The binder, a nanobody, covered a stretch of β-strands and the loops beside them on an RHS repeat protein from Betaproteobacteria. This surface mixed hydrophobic side chains with exposed backbone and a few charged groups.

Target sequence: MTTHAPATLRHFVTYTGVSLPLRLTTPLEASDLQNRITFYRAYYNAQDQLTDVEKVVYGEIESSHHYLYHANGTLQQARIVVVADEETTLMTFAEDGTLLSTETIA

Starting binder sequence: EVQLVESGGGLVQPGGSLTLSCAASGFTEDPLQEAWYRQAPGKKRELVAGIRHRGSIHYMDSVKGRFTISRDNAKNSVYLQMNSLRAEDTAVYYCARVVLDPGTMAYYEHWGQGTLVTVSS

Predicted starting complex, target first:
């Protein structure tokens, strides 16, 4: 009974709140994307954890998040890229969810 | 313009108490986390206490049971009640806030200027 969920790609209209990982909302089917200026593209690993989020505007990635998880399933690290700013932010979390540090890196 | 202003620092004897305050202004989004850090001379800045957006609270081990962080959303302020102060608590205390820019999905850390706490006999 050790069945892993397959890695998946999903699409969403937006997200809510301020928490990390982002809470993506309003699922989209692939057929819904052709006439949308903005949508969110999300990648999930075999454990159904969100690993990547891309904000897509006019077919280009404007910003993105990459997530790593502690063994207990809580967020360990978020790496945030804003393309226009040429900036990467690294946020590191304790197992209890406390944000330990935020760094801007090139 | 966003701003964090700390107050309440000062000189206090060992065993004494102080309440630090952090008033926030100009922020348009709820923070992911509001926190107090401290930095003693010659040491790295360390997280003292934090409140996450959903209300969970964290304390560093050496201050548990002595310090209490709280938030007053109506005054857009965060407090640190410090009791049973010790010489090792001497430091500049900073409040910090991490906020989301929803347009870019970026998170930004903002800091106050700091308030000095000196614990000395």
């Amino acid at each position: 009974m050790t069945t892993h969920a397959p890695a998946t790609l999903r699409h969403f209209v937006t997200y809510t709140g301020v928490s990390l990982p982002l809470r993506l909302t309003t699922p989209l089917e692939a057929s819904d994307l052709q006439n949308r200026i903005t949508f969110y593209r999300a990648y999930y690993n075999a454990q159904d954890q969100l690993t990547d989020v891309e904000k897509v505007v006019y077919g280009e990635i404007e910003s993105s998040h990459h997530y790593l998880y502690h063994a207990n399933g809580t967020l360990q690290q978020a790496r945030i890229v804003v393309v226009a700013d040429e900036e990467t932010t690294l946020m590191t979390f304790a197992e209890d969810g406390t944000l330990l540090s935020t760094e801007t890196i090139a | 313009e966003v701003q964090l202003v700390e107050s309440g620092g000062g000189l206090v004897q060992p065993g004494g108490s102080l309440t630090l305050s952090c008033a926030a202004s100009g922020f348009t989004e709820d923070p992911l986390q509001e926190a107090w850090y401290r930095q003693a001379p010659g040491k790295k800045r360390e997280l003292v206490a934090g409140i996450r957006h959903r209300g969970s609270i964290h304390y560093m081990d050496s201050v548990k049971g002595r310090f209490t962080i709280s938030r007053d959303n109506a005054k857009n302020s965060v407090y640190l009640q410090m009791n049973s102060l010790r010489a090792e608590d001497t430091a500049v205390y900073y409040c910090a806030r991490v906020v989301l820019d929803p347009g870019t999905m970026a998170y930004y850390e903002h800091w106050g200027q700091g308030t000095l706490v000196t614990v000395s006999s």

All structures and outcomes here were predicted by computation, and none was measured. Each variant was made from the best design up to that point, called the parent sequence. Residues belong to the binder unless marked as the target's.

## Variant 1

Asp30→Ile + His53→Phe + Tyr107→Trp made predicted binding much weaker. In the parent, Tyr107 in CDR3 hydrogen-bonded to the backbone of target Val18 and lay against target Val18, Leu20, Ile80 and Met91. His53 in CDR2 also rested on that valine, which Asp30 in CDR1 only grazed. The variant could not be placed reliably. Losing the tyrosine hydroxyl may have contributed, but no mutation was isolated.

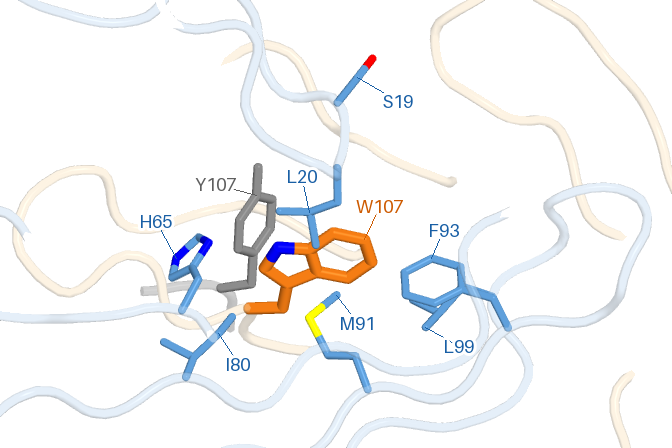
Tyr107→Trp on the parent's pose, with the old side chain gray, the new one orange, and target residues including Leu20, Ile80 and Met91 blue. Only one of the repeated predictions is pictured each time, with dashes for its possible hydrogen bonds; a bond that most other predictions lack is treated as absent in the text.

## Variant 2

When Leu32→Thr + Asp101→Ser + Tyr107→Asp was introduced into the parent sequence, modelled binding was greatly weakened. Leu32 in CDR1 had leaned on target Phe93, while Asp101 in CDR3 hardly reached target Tyr15. No dependable complex emerged, perhaps because smaller polar residues at 32 and 107 suited their hydrophobic surroundings poorly.

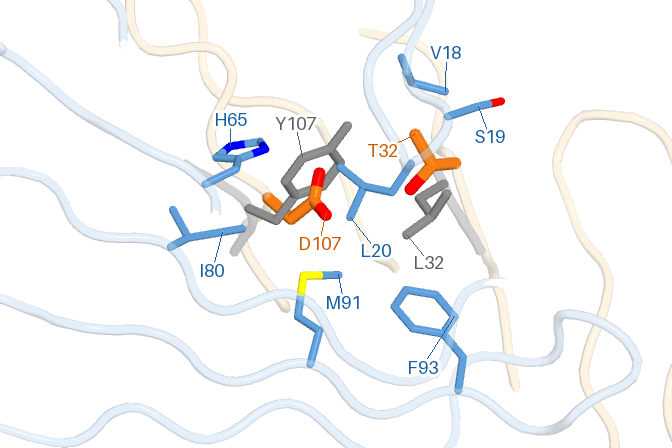
Tyr107→Asp and Leu32→Thr on the parent's pose, near target Val18, Met91 and Phe93.

## Variant 3

With Pro102→Arg, the predicted association with the target improved. This CDR3 proline had offered only a backbone hydrogen bond to target Tyr15. Arginine kept it, settled against that tyrosine and added hydrogen bonds to the backbone of target Tyr15 and Gly17. Its long side chain probably helped by supplying donors that proline lacks. This variant became the parent sequence.

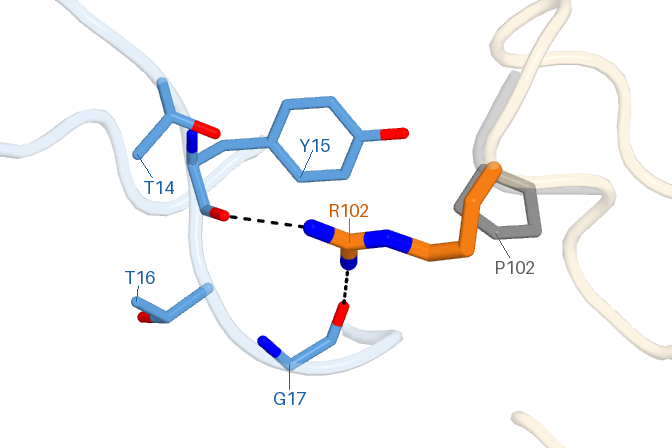
Pro102→Arg beside target Thr14, Tyr15, Thr16 and Gly17.

## Variant 4

There was reason to expect that Arg52→Tyr + Asp101→Lys + Met105→Asn made binding much weaker. Arg52 in CDR2 had hydrogen-bonded to the backbone of target Gly97. Met105 in CDR3 had filled a pocket formed by target Tyr15, Tyr40, Lys55, Ser63, Ser64 and His65. Short, polar asparagine would probably fill it badly, although the variant's position was uncertain and any of the mutations could have mattered.

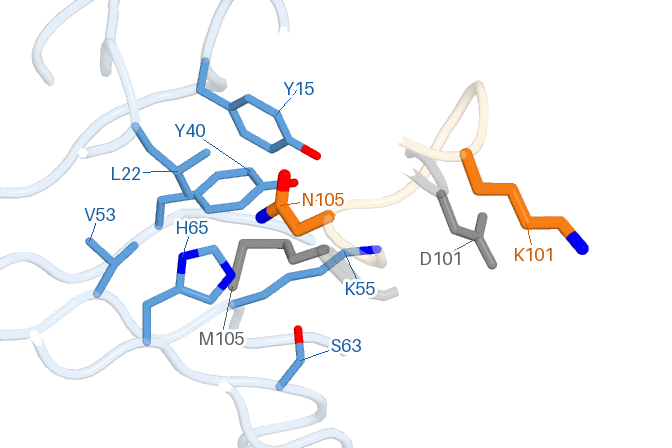
Met105→Asn and Asp101→Lys on the parent's pose, with target Tyr15, Tyr40 and His65.

## Variant 5

Leu100→Phe made computed binding weaker. Both side chains at this CDR3 position contacted target Tyr15 and Val18, but with phenylalanine, Arg102 lost its hydrogen bond to the backbone of target Gly17. The larger ring gained no new partners and may have nudged the loop out of place.

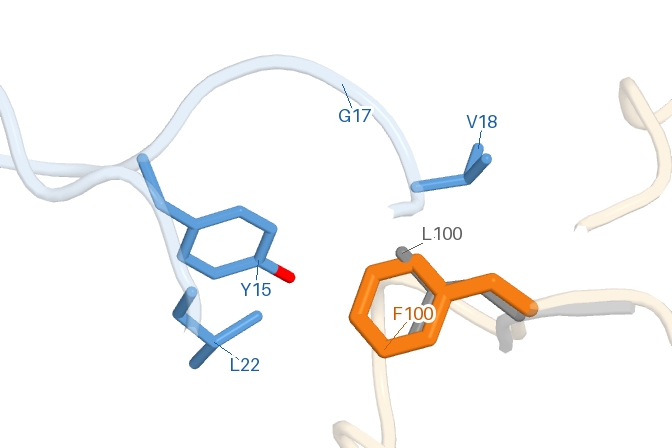
Leu100→Phe among target Tyr15, Gly17, Val18 and Leu22.

## Variant 6

When Leu32→Tyr + Gln33→Leu + His58→Ser entered the parent sequence, predicted binding fell sharply, leaving no trustworthy arrangement. Gln33 in CDR1 had hydrogen-bonded to the backbone of target Leu99, and His58 in CDR2 to target Asp96, while Leu32 made only light contacts in this parent. A leucine side chain cannot form the first bond, and serine may have been too short for the second.

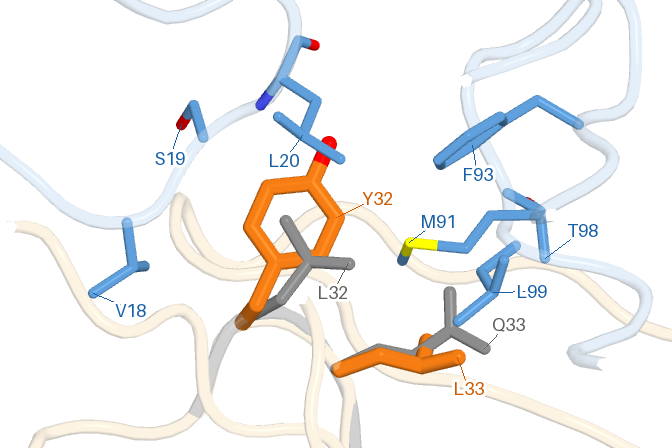
Leu32→Tyr and Gln33→Leu on the parent's pose, near target Phe93, Thr98 and Leu99.

## Variant 7

With Asp30→Tyr + Gln33→Val + His58→Thr, the modelled association deteriorated severely, and the binder's placement was unresolved. Asp30 had been peripheral, but the side chains bonded to target Leu99 and Asp96 were again replaced together. This suggested that one or both mattered, without separating them.

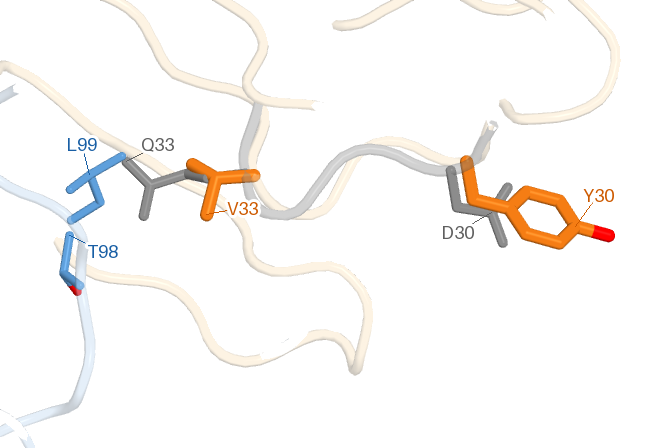
Gln33→Val and Asp30→Tyr on the parent's pose, with target Thr98 and Leu99.

## Variant 8

Arg52→Tyr + Met105→Asn + Tyr107→Glu was expected to make binding far weaker. The mutations removed the pocket-filling methionine, the ring against target Leu20 and Ile80, and the arginine bonded to target Gly97. No reliable structure resulted. Polar groups at two largely hydrophobic sites were a plausible cause.

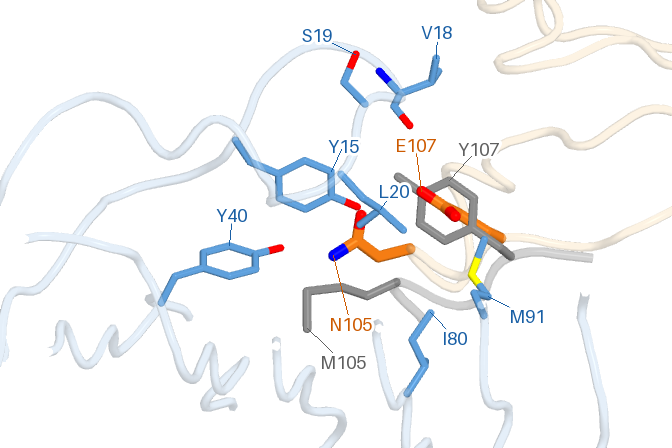
Met105→Asn and Tyr107→Glu on the parent's pose, among target Tyr15, Leu20, Tyr40 and Ile80.

## Variant 9

Tyr107→Ser made predicted binding much weaker, with no well-defined complex. As a single mutation, it showed that the model depended on this tyrosine. Serine retains a hydroxyl, but was presumably too short to reach the backbone of target Val18 or cover target Leu20, Ile80 and Met91.

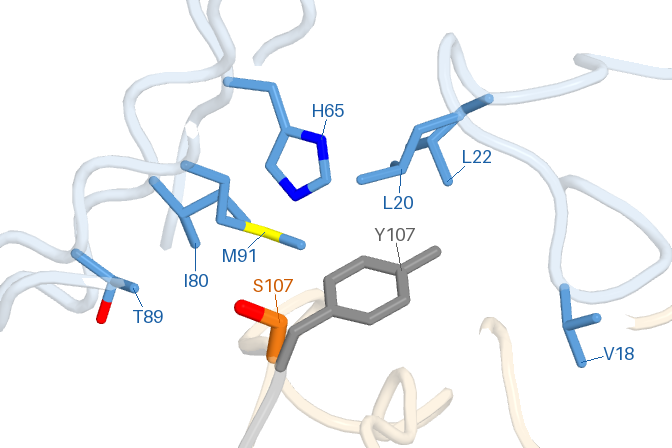
Tyr107→Ser with target Val18, Leu20, Ile80 and Met91.

## Variant 10

When Pro31→Ser + Arg102→Gly + Tyr107→Trp was introduced, computed binding was greatly weakened and the binder could not be positioned with confidence. Pro31 in CDR1 had only brushed target Val18. Glycine removed the side chain bonded to target Tyr15 and Gly17, and tryptophan again replaced the tyrosine's hydroxyl-bearing ring. Either loss could have contributed.

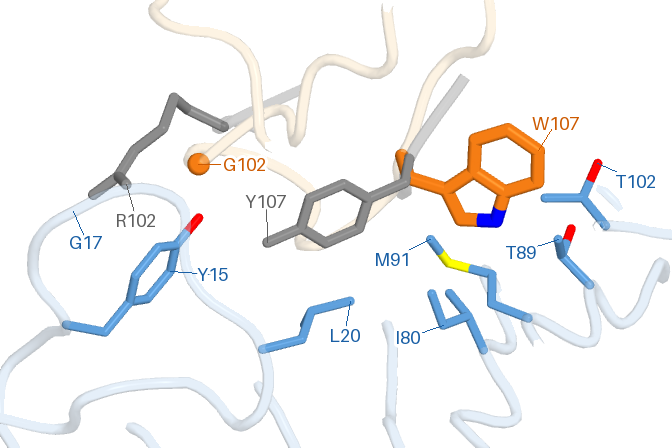
Tyr107→Trp and Arg102→Gly with target Tyr15, Gly17, Ile80 and Met91.

## Variant 11

With Leu32→Arg, the predicted association deteriorated steeply, and no credible binding mode remained. Leu32 had only skimmed target Val18, Ser19, Leu20, Met91, Phe93 and Leu99. These neighbours are mostly nonpolar, so the cost may have come from introducing a long, charged side chain among them.

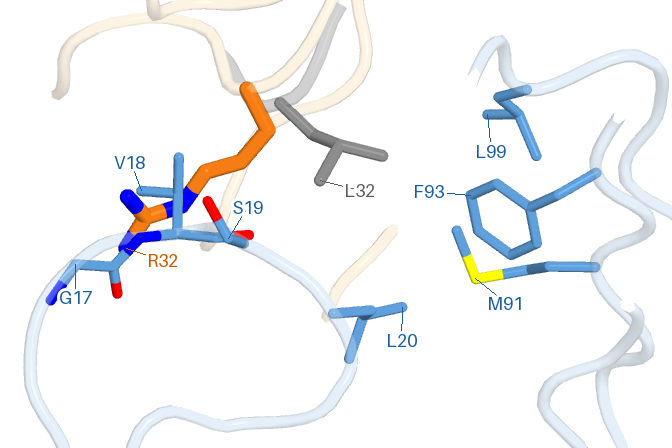
Leu32→Arg on the parent's pose, facing target Leu20, Met91, Phe93 and Leu99.

## Variant 12

There was reason to expect that Gly103→Tyr + Thr104→Asp + Met105→Gly made binding much weaker. The parent's three CDR3 residues had used their backbone to hydrogen-bond to target Lys55, Ser63 and His65, respectively. Those bonds disappeared, and glycine vacated the pocket. Asp104 still contacted target Val82 but sat near the like charge of target Asp85. Leu100 also lost target Val18, and Arg102 its bonds to target Tyr15, suggesting a wider disturbance of the loop.

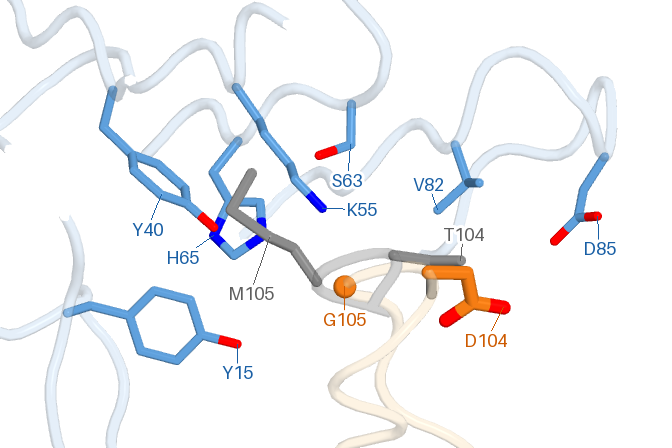
Met105→Gly and Thr104→Asp with target Ser63, His65, Val82 and Asp85.

## Variant 13

Met105→Tyr made modelled binding far weaker. Tyrosine kept the pocket contacts and the backbone bond to target His65, and also reached target Leu22, but Arg102 lost its hydrogen bonds to target Tyr15. The rigid ring may have fitted only at the expense of neighbouring geometry that flexible methionine preserved.

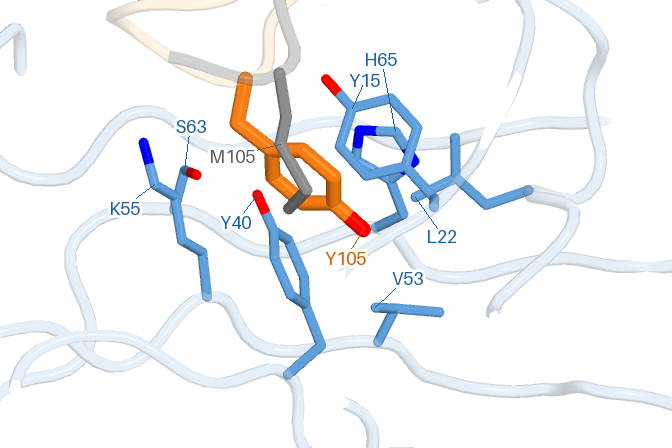
Met105→Tyr among target Tyr15, Leu22, Tyr40 and His65.

## Variant 14

When Leu32→Asp + Arg52→Ser + Met105→Phe was introduced, predicted binding dropped heavily. The mutations put a charge beside a hydrophobic patch, shortened the side chain bonded to target Gly97, and exchanged the methionine for another ring. Without a dependable structure, their contributions stayed unclear.

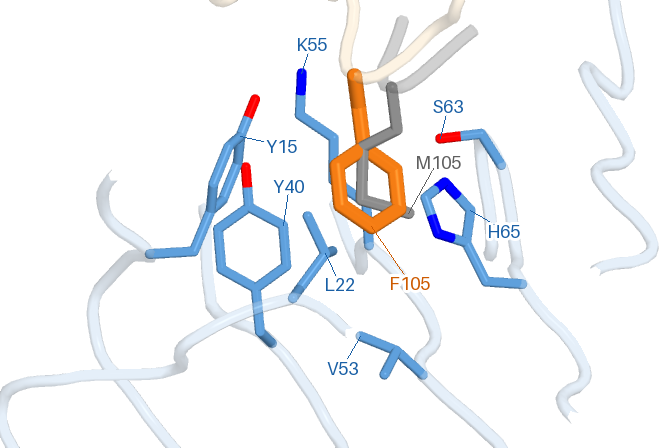
Met105→Phe with target Tyr15, Tyr40, Val53 and His65.

## Variant 15

With Asp30→Ser + Leu32→Asn + Tyr107→Arg, the computed association worsened greatly, and no convincing placement was found. Leu32 and Tyr107 had both faced target Leu20 and Met91. As in variant 2, polar or charged replacements probably matched that patch poorly.

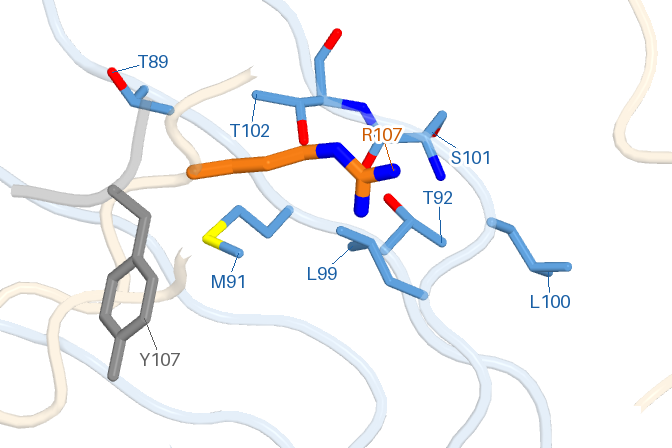
Tyr107→Arg on the parent's pose, near target Thr89, Met91 and Leu99.

## Variant 16

Pro31→Phe + His53→Leu + Arg102→Thr was expected to make binding weaker. Position 31 remained marginal, Leu53 only grazed target Val18 where histidine had rested against it, and Thr102 held no consistent contact. Losing the arginine's bonds was a likely contributor given variant 3, though it was not isolated here.

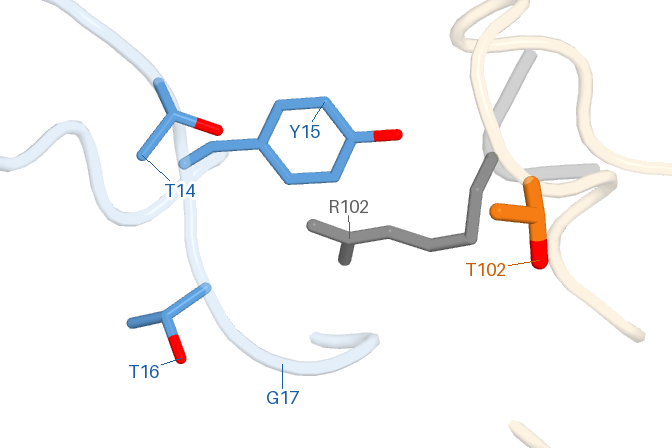
Arg102→Thr beside target Tyr15, Thr16 and Gly17.

## Variant 17

Arg52→Thr + His58→Arg + Gly103→Asp made predicted binding stronger. Thr52 gave up the hydrogen bond to target Gly97. Arg58 replaced histidine's hydrogen bond to target Asp96 with a salt bridge, kept contact with target Thr98 and reached target Leu100. Asp103 preserved the backbone bond to target Lys55. The new charge pair may have outweighed the loss at 52, but the mutations were assessed only together. All three passed into the parent sequence.

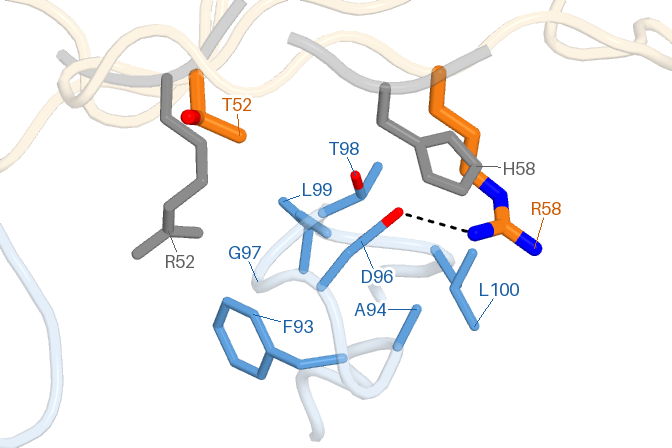
His58→Arg and Arg52→Thr with target Asp96, Gly97, Thr98 and Leu100.

## Variant 18

When Arg58→Tyr was introduced into the new parent sequence, modelled binding was greatly weakened and the complex became uncertain. Tyrosine could not reproduce the salt bridge to target Asp96. With Thr52 contributing little, Arg58 may have been CDR2's main hold on that target loop.

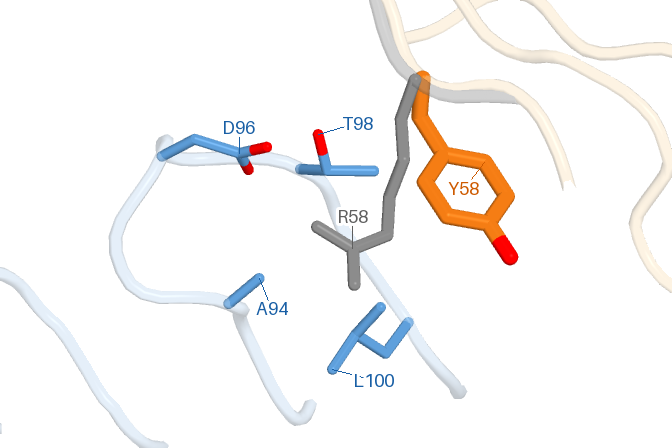
Arg58→Tyr on the parent's pose, near target Asp96, Thr98 and Leu100.

## Variant 19

With Thr52→Arg + Arg58→His + Glu109→Met, the predicted association improved. The restored Arg52 lay against target Gly97 and hydrogen-bonded to the backbone of target Asp96, while His58 exchanged the salt bridge for a hydrogen bond. Met109 in CDR3, like the glutamate, made only glancing contact. Elsewhere, framework Tyr37 gained a hydrogen bond to the backbone of target Leu100, and Tyr107 gained one to that of target Ser19. The binder may have settled differently, though the contacts at 109 did not explain how. These mutations were kept.

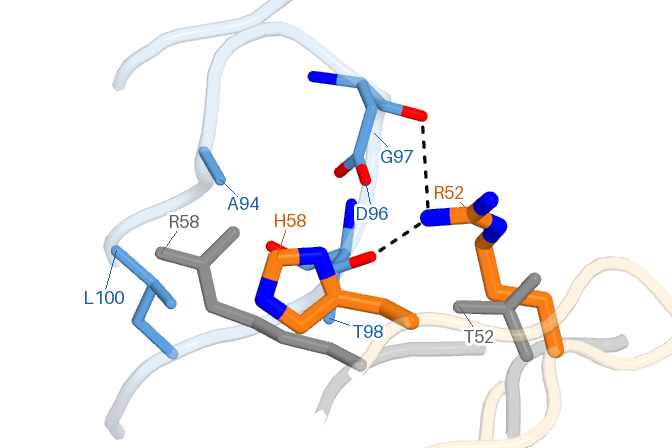
Arg58→His and Thr52→Arg with target Asp96, Gly97 and Thr98.

## Final sequence and target preferences

Variant 19 was the best design overall, with far stronger predicted binding than the start. Its net mutations were Pro102→Arg + Gly103→Asp + Glu109→Met.

Final binder sequence: EVQLVESGGGLVQPGGSLTLSCAASGFTEDPLQEAWYRQAPGKKRELVAGIRHRGSIHYMDSVKGRFTISRDNAKNSVYLQMNSLRAEDTAVYYCARVVLDRDTMAYYMHWGQGTLVTVSS

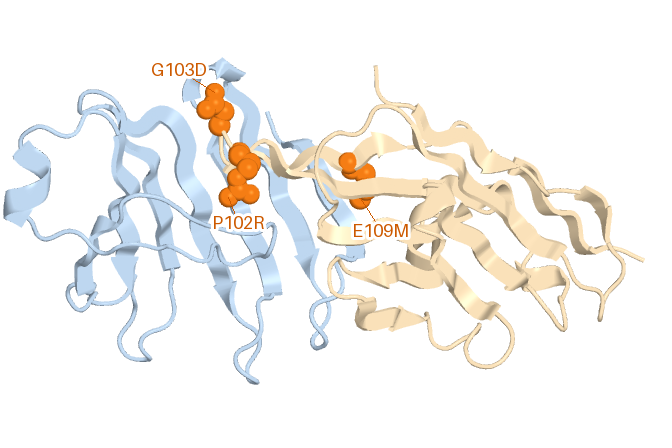
The whole final complex, with the target pale blue, the binder pale orange and side chains that differ from the start as orange spheres.

The predictions favored an interface carried largely by CDR3. They preferred flexible, hydrophobic methionine at 105 in the pocket by target Tyr15 and Tyr40, tyrosine at 107 to cover a hydrophobic patch while bonding to target backbone, and arginine at 102 to donate hydrogen bonds to target Tyr15 and Gly17. Leucine suited positions 32 and 100, and every improved design kept the backbone bonds of residues 103 to 105.

Around target Asp96 to Leu99, the favored designs offered polar partners: Gln33, together with either Arg52 and His58 or Thr52 and Arg58. Asp103 and Met109 were compatible with the best prediction, but neither was tested alone.

The predictions argued against aromatic rings at 100 or 105, arginine at 32, a small polar residue at 107, and tyrosine at 58 alongside Thr52. Less directly, the combined mutations cautioned against shrinking Met105 or placing an acid at 104 near target Asp85.